# Fitting a minibinder to a (2Fe-2S) ferredoxin domain-containing protein

This site on a (2Fe-2S) ferredoxin domain-containing protein poses a problem of mixed chemistry. A positively charged N-terminal segment with free backbone groups lies beside nonpolar side chains, which are bordered in turn by charged loops. A binder has to cover the greasy surface without leaving polar groups buried and unpaired.

Target sequence: MKRVKADWSEVVLVCRKCSKKLDGGFGEDGDQKLAKALRQAIGAKGKGRKACAAVIEVDCLDVCPKGAVVAVRASAPKDWAVVPRGASMKSVTRSLGLSEV

Starting minibinder, 82 residues: SLEERAKERIADIVFRLVEENLDKKVLEVEVDGDVIIRMFRIRDVWFLEVKLKGYVFDVVAIREDDELLIGVTLVSKEGENQ

Predicted structure:
Amino acid sequence: MKRVKADWSEVVLVCRKCSKKLDGGFGEDGDQKLAKALRQAIGAKGKGRKACAAVIEVDCLDVCPKGAVVAVRASAPKDWAVVPRGASMKSVTRSLGLSEV
Amino acid sequence: SLEERAKERIADIVFRLVEENLDKKVLEVEVDGDVIIRMFRIRDVWFLEVKLKGYVFDVVAIREDDELLIGVTLVSKEGENQ
Repeated sequence: MKRVKADWSEVVLVCRKCSKKLDGGFGEDGDQKLAKALRQAIGAKGKGRKACAAVIEVDCLDVCPKGAVVAVRASAPKDWAVVPRGASMKSVTRSLGLSEV
Repeated sequence: SLEERAKERIADIVFRLVEENLDKKVLEVEVDGDVIIRMFRIRDVWFLEVKLKGYVFDVVAIREDDELLIGVTLVSKEGENQ
């Protein structure tokens, strides 16, 4: 097995399986996957030069709710968010303890 | 920098720990007498908390095929807010 270094400043994991089943559901037009909408919401400038969270899709997190996508901040792995279709990025970032830009 | 050297050491420890304990879903160990690691795994994702010399690091490891992607983030010094 080969080690690969990742330069993440903070990590949010999003279930890829849930995202595929929902097939979009987020953003202004309702056609973005959660990971993309979330990257846009928390990307760019915070205090400090690299205070952005990385949003990473992983294959499965063993929870697959209907009509929703599971997300978790890696630093709080017991506090999973179940994000229903159409949720605003304000509500999602609040649930995950993140700040919008 | 001291932070980057600590992150490299932590990544090496985590890589070996995960590789040597692939059959485990939960692990709590002390390494080198001063590094405390708590780990749990969900499928191909490992969540680890590493405490070293009063610092806390969050580590996530993700297996993709024959590669283990390891990211180390300094959270804080214990008892500090920055």

At the start, the binder's fifth strand forms backbone hydrogen bonds with the target's N-terminal segment, while its first helix offers acidic side chains to target Arg3. Its second, third and fourth strands face the body of the target. All structures and outcomes here come from computational prediction, and none has been tested experimentally. Each variant is compared with the parent sequence, meaning the best design at that point.

## The binder's fourth and fifth strands

Changing lysine 77 to arginine, in the binder's fifth strand, leaves predicted binding about the same. Neither side chain keeps a lasting contact with the target, and both are positive, so the interface has little reason to respond. Lys77 stays.

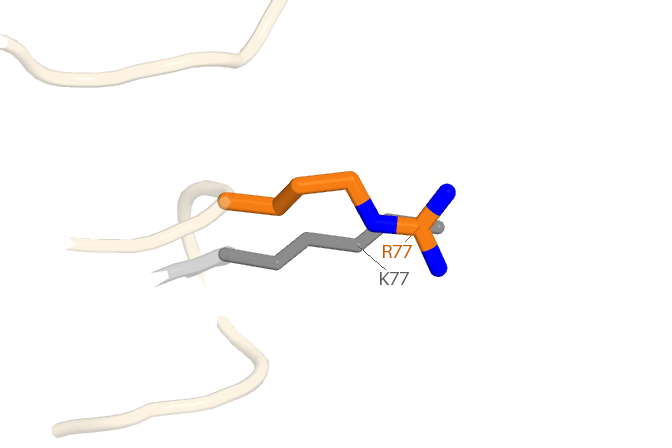
Lysine 77 to arginine, with the old side chain gray and the new one orange; target residues, otherwise blue, are too distant to appear. Throughout, dashed lines are the polar contacts of just the one model drawn; the text goes by what most predictions agree on, which may be fewer bonds.

Substituting glutamate 64 to glutamine, in the fourth strand, is predicted to boost binding. Glu64 has no stable partner, whereas Gln64 forms a hydrogen bond to the backbone of target Glu57. An amide can donate a hydrogen bond where a carboxylate cannot, and removing a negative charge near an acidic residue may also help. This variant becomes the parent sequence.

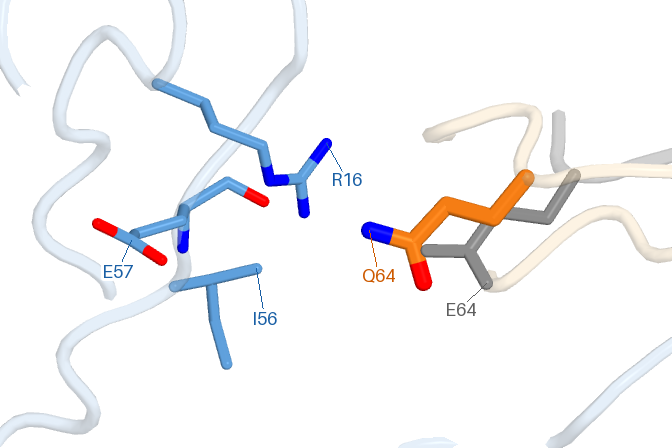
Glutamate 64 to glutamine, with target Arg16, Ile56 and Glu57.

The next variant combines arginine 63 to lysine, in the fourth strand, with glycine 71 to phenylalanine, in the fifth, and is predicted to boost binding greatly. Position 63 rests against target Met1 either way. Gly71 only grazes target Ala6 and Trp8, but Phe71 lies against Ser9, Glu10, Val11, Ala74 and Ser75.

Elsewhere, binder Phe47 gains target Trp80, binder Asp58 gains Pro77, and binder Glu49 forms a salt bridge with Lys78. Binder Phe40, Arg43 and Ile62 lose their packing against target Pro77, Asp62 and Val58, respectively. The new ring plausibly fills space that glycine leaves empty, although the two substitutions are not tested separately. Both are carried forward.

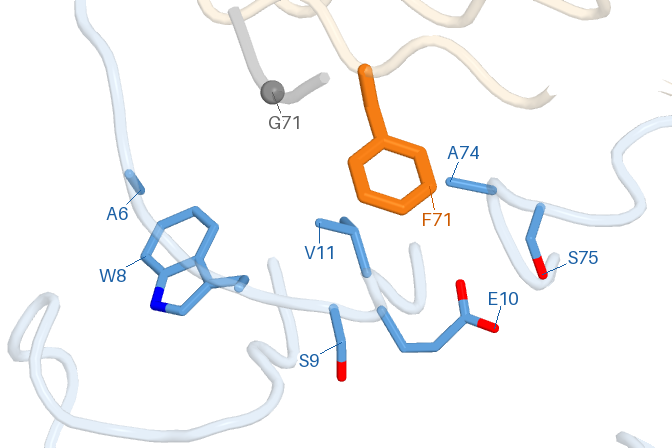
Glycine 71 to phenylalanine, with target residues including Ser9, Glu10, Val11, Ala74 and Ser75.

With threonine 73 to serine, further along the fifth strand, predicted binding is essentially unchanged. Both residues touch target Ser75, which suggests that threonine's extra methyl group adds little. The parent sequence keeps Thr73.

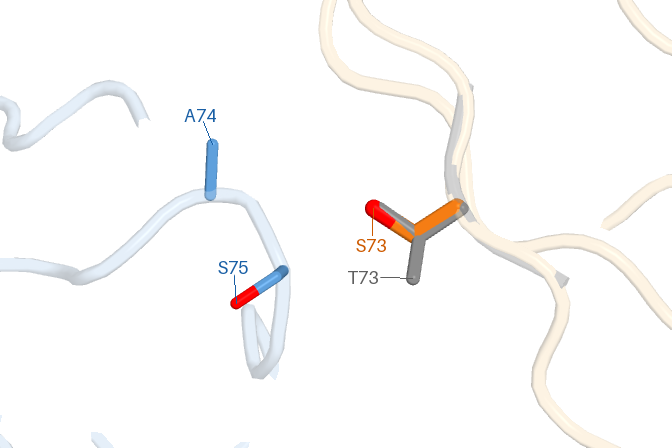
Threonine 73 to serine, beside target Ala74 and Ser75.

Pairing aspartate 58 to isoleucine, in the fourth strand, with glutamate 67 to tyrosine, in the fifth, is predicted to diminish binding. Position 58 still meets target Pro77, and Tyr67 adds target Lys2 to the existing contact with Val4. Binder Ile62 also reaches target Ile56. However, the salt bridge from binder Glu49 to Lys78 disappears, as does the contact of binder Val60 with Pro77. Removing acidic groups near basic parts of the target may be costly, but neither substitution can be blamed alone. Both are dropped.

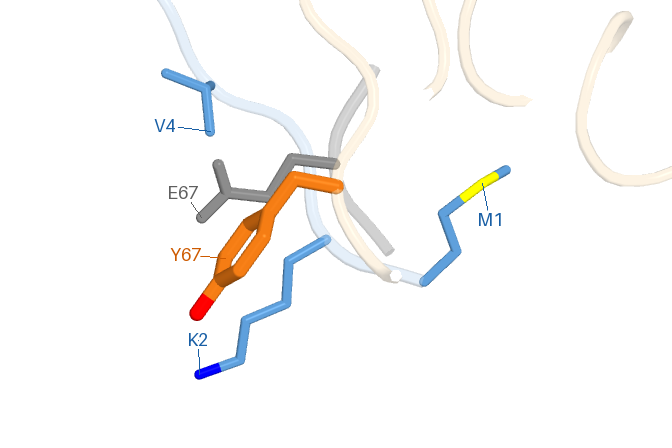
Glutamate 67 to tyrosine, with target Met1, Lys2 and Val4.

Phenylalanine 71 to arginine is predicted to diminish binding. Arg71 hydrogen bonds to the backbone of target Ala6 and Trp8 and still touches Val11, but gives up the ring's contacts with Ser9, Glu10, Ala74 and Ser75. The new bonds apparently do not repay the lost packing and the cost of partly burying a charge. Phe71 remains.

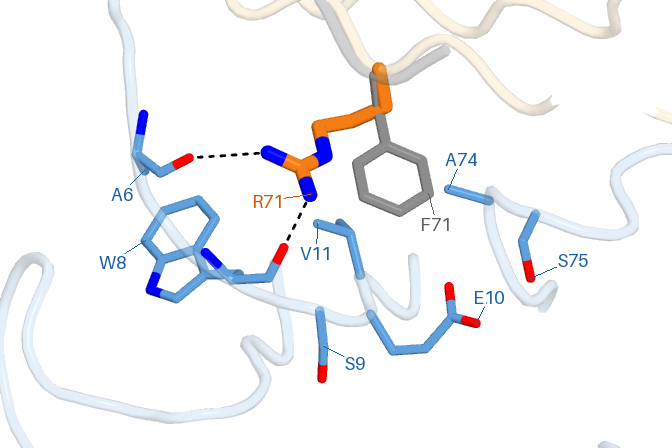
Phenylalanine 71 to arginine, with target residues including Ala6, Trp8, Val11 and Ala74.

## The sheet facing the target's nonpolar patch

In the binder's third strand, valine 45 to isoleucine is predicted to diminish binding. Val45 sits against target Val58, and Ile45 keeps that contact while adding Leu13. The contacts alone do not explain the decline, though the extra carbon may crowd a snug site. The parent sequence is unchanged.

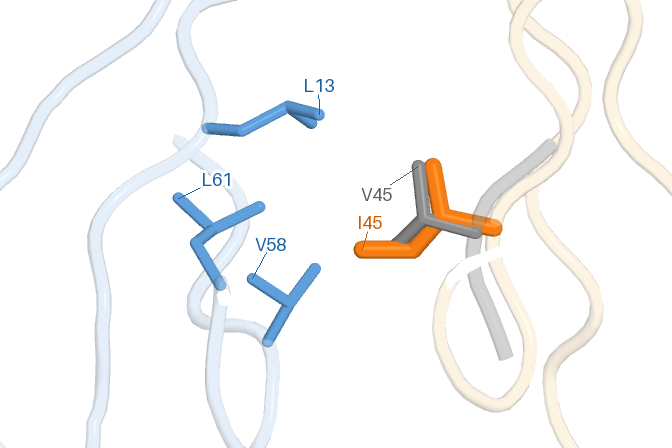
Valine 45 to isoleucine, with target Leu13, Val58 and Leu61.

Together, aspartate 12 to glutamate, in the first helix, and aspartate 58 to proline are predicted to diminish binding. Asp12 forms a salt bridge with target Arg3, which the longer Glu12 only brushes. Pro58 stays against target Pro77, but binder Val60 loses that residue and binder Phe71 loses Ser75, while binder Ile62 gains Ile56. The missing salt bridge could be responsible, as could proline, whose constrained backbone suits strands poorly. Neither substitution is kept.

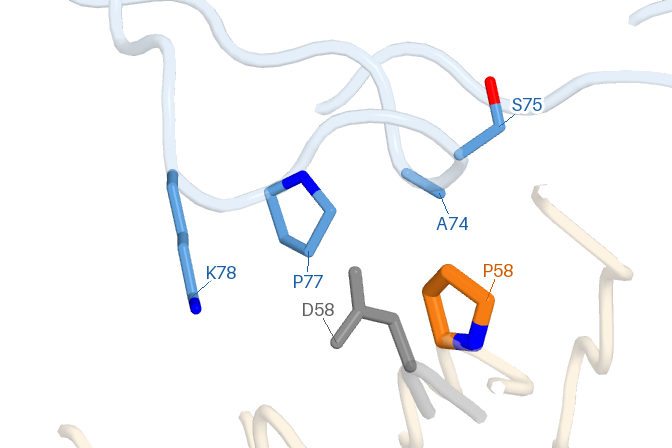
Aspartate 58 to proline, with target Ala74, Ser75, Pro77 and Lys78.

Changing phenylalanine 47 to tyrosine, in the third strand, is predicted to diminish binding sharply. Phe47 nestles among target Leu61, Pro77 and Trp80. Tyr47 retains only Pro77, and binder Ile42 also loses touch with Trp80. The sole chemical difference is a hydroxyl group, so this nonpolar recess probably lacks either the room or a hydrogen bond partner for it. Phe47 stays.

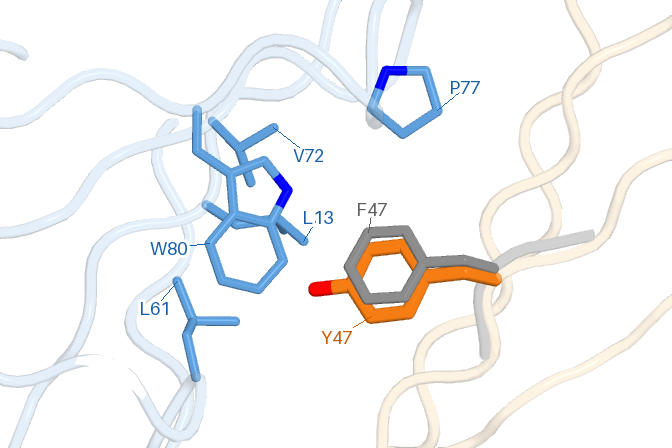
Phenylalanine 47 to tyrosine, among target Leu13, Leu61, Val72, Pro77 and Trp80.

A variant carrying valine 45 to methionine is predicted to diminish binding greatly. Met45 reaches target Leu61 as well as Val58, while binder Ile42 loses its contact with target Asp62. Isoleucine and methionine both touch more of the target than valine does and both fare worse, which suggests that space here is limited. Val45 is retained.

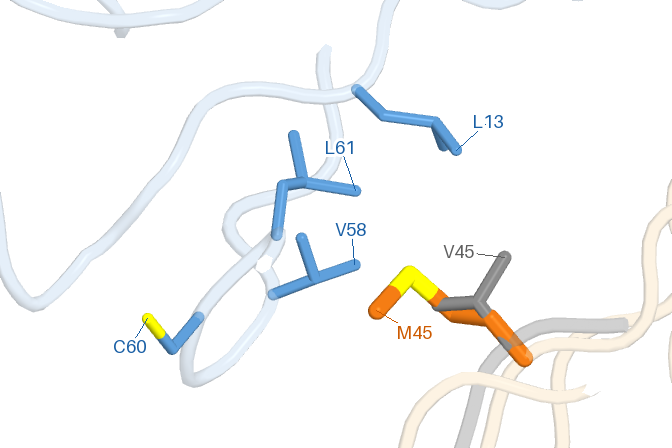
Valine 45 to methionine, with target Leu13, Val58, Cys60 and Leu61.

Valine 60 to tyrosine and glutamine 64 to valine, both in the fourth strand, are jointly predicted to diminish binding severely. In the parent sequence, Val60 lies against target Ala74 and Pro77, while Gln64 now only skims Ile56 and Glu57. The variant cannot be placed reliably on the target, so its contacts are unknown. A bulky tyrosine might hold the surfaces apart, but losing the glutamine may also matter. Both substitutions are discarded.

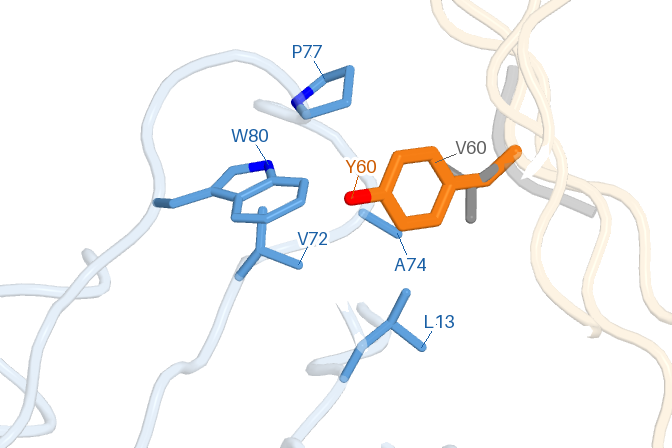
Valine 60 to tyrosine, with target Leu13, Val72, Ala74, Pro77 and Trp80.

## The target's N-terminal segment and the neighboring sheet

In the binder's fifth strand, leucine 68 to aspartate is predicted to diminish binding strongly. Leu68 leans on target Met1 and pairs its backbone with those of Lys2 and Val4. Asp68 keeps only a faint contact with Lys2, and the binder shifts position. Its salt bridges from Glu8 to target Arg3 and from Glu49 to target Lys78 break, and its Asp58 leaves Pro77. New contacts from binder Arg43, Phe47 and Ile62 to target Asp62, Val72 and Ile56, respectively, do not compensate. A charged residue with little preference for strands probably unsettles the backbone pairing. Leu68 stays.

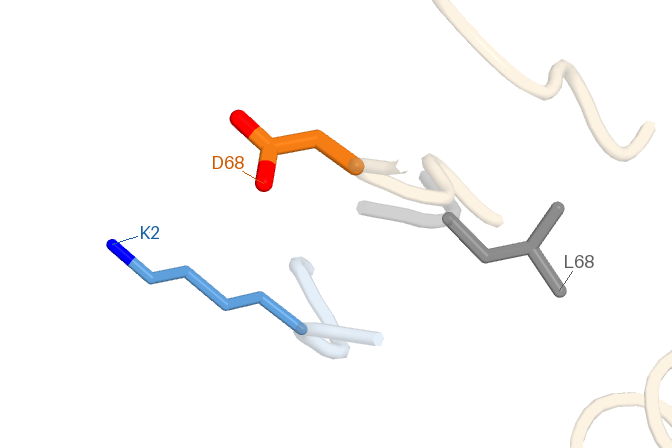
Leucine 68 to aspartate near target Lys2, with the old binder overlaid on the new pose.

Combining glutamate 8 to glutamine, in the first helix, with phenylalanine 47 to methionine is predicted to diminish binding by a large margin. Glu8 forms salt bridges with target Arg3 and Lys5, whereas neutral Gln8 scarcely reaches Arg3. Met47 keeps target Trp80 but loses Leu61 and Pro77. Charge pairing and nonpolar packing suffer together, so their shares cannot be separated. The parent sequence stands.

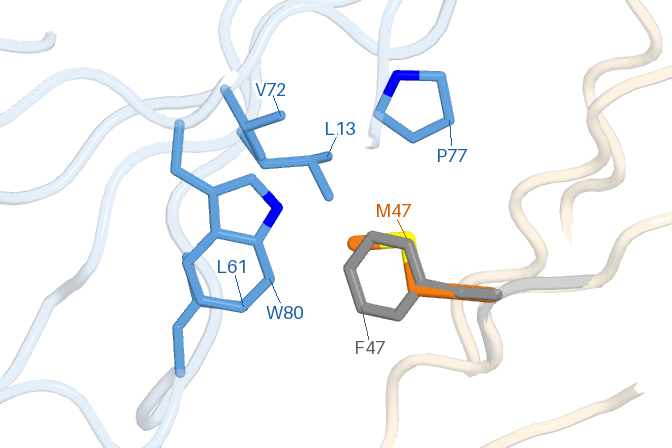
Phenylalanine 47 to methionine, among target Leu13, Leu61, Val72, Pro77 and Trp80.

Leucine 69 to isoleucine, in the fifth strand, is predicted to boost binding. In the parent sequence Leu69 contacts target Trp8, while Ile69 contacts both Trp8 and Val4. Isoleucine has the same size but branches closer to the backbone, a shape that favors strands and may fit better between these residues. This variant becomes the parent sequence.

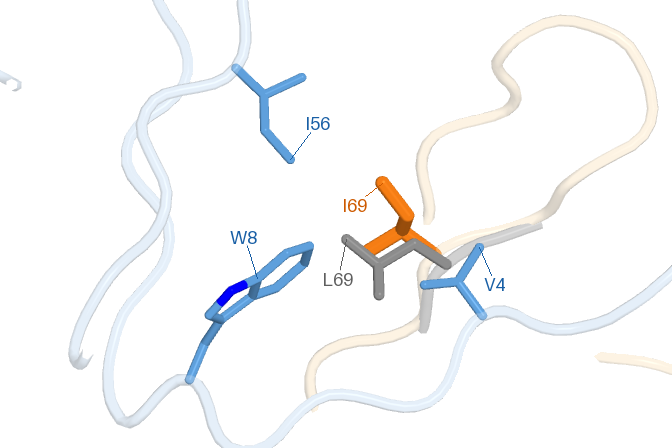
Leucine 69 to isoleucine, with target Val4, Trp8 and Ile56.

In the first helix, alanine 11 to serine makes no appreciable difference to predicted binding. Ala11 is at the edge of contact with target Arg3, and Ser11 hydrogen bonds to that residue through its own backbone. The bond may add little because the helix's acidic residues already engage Arg3. Ala11 is kept.

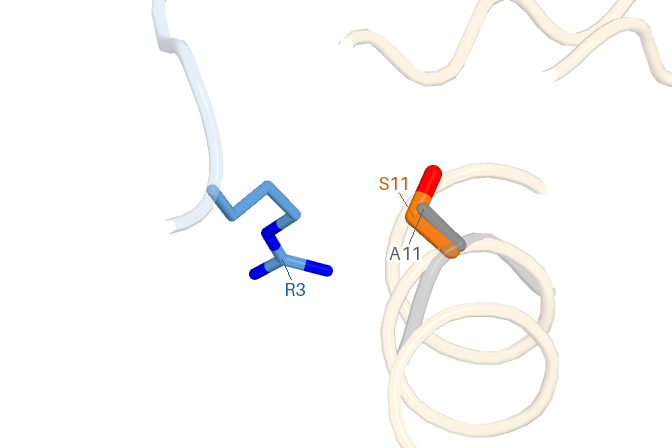
Alanine 11 to serine, beside target Arg3.

Substituting isoleucine 62 to tyrosine, in the fourth strand, is predicted to diminish binding. Ile62 touches target Leu13, and Tyr62 trades that contact for Ile56 and Val58. The compact aliphatic side chain seems to suit this nonpolar surface better than a long ring with a polar tip. The substitution is not adopted.

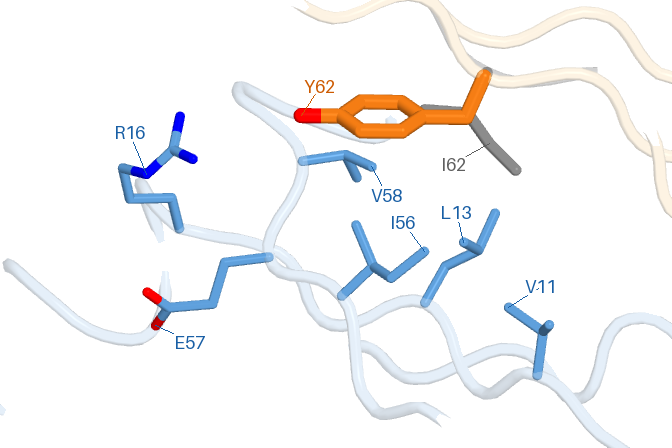
Isoleucine 62 to tyrosine, with target residues including Leu13, Ile56 and Val58.

## The interface as a whole

The best design carries arginine 63 to lysine, glutamate 64 to glutamine, leucine 69 to isoleucine and glycine 71 to phenylalanine. Together these are predicted to boost binding greatly over the start, and the interface is modelled with confidence.

Final sequence: SLEERAKERIADIVFRLVEENLDKKVLEVEVDGDVIIRMFRIRDVWFLEVKLKGYVFDVVAIKQDDELIIFVTLVSKEGENQ

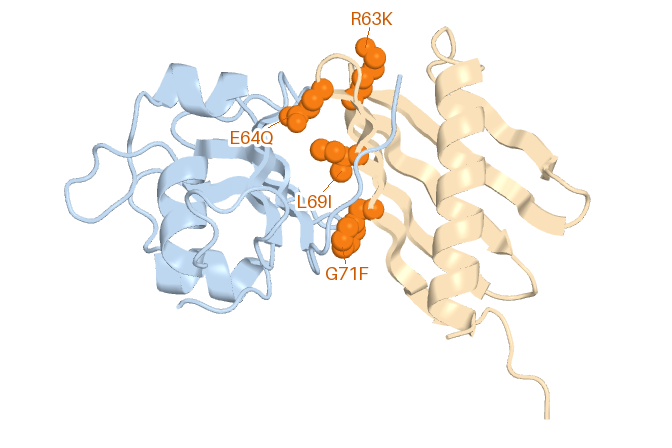
The whole final complex, with the target pale blue, the binder pale orange and side chains that differ from the start as orange spheres.

The predictions favor a binder strand that pairs with the target's N-terminal backbone and carries nonpolar side chains: Leu68 against target Met1, Ile69 against Val4 and Trp8, and Phe71 across the surface around Val11 and Ala74. On the adjoining sheet, fit appears to matter more than added contact. The favored binder residues are Phe47 beside target Pro77 and Trp80, and compact, branched Val45, Val60 and Ile62.

Around this core, the modelled interface uses binder Glu8 and Asp12 to hold target Arg3, binder Glu49 to meet Lys78, and binder Arg43 to meet Asp62. Neutral glutamine is preferred to glutamate at binder position 64, although its hydrogen bond does not persist. Conservative substitutions at positions 11, 73 and 77 matter little.

The predictions argue against aspartate at binder position 68, arginine at 71, an added hydroxyl at 47 and larger side chains at 45 or 62. Less certainly, because the evidence comes from paired substitutions, they also favor keeping position 60 small and leaving the acidic residues at 8, 12, 58 and 67 in place.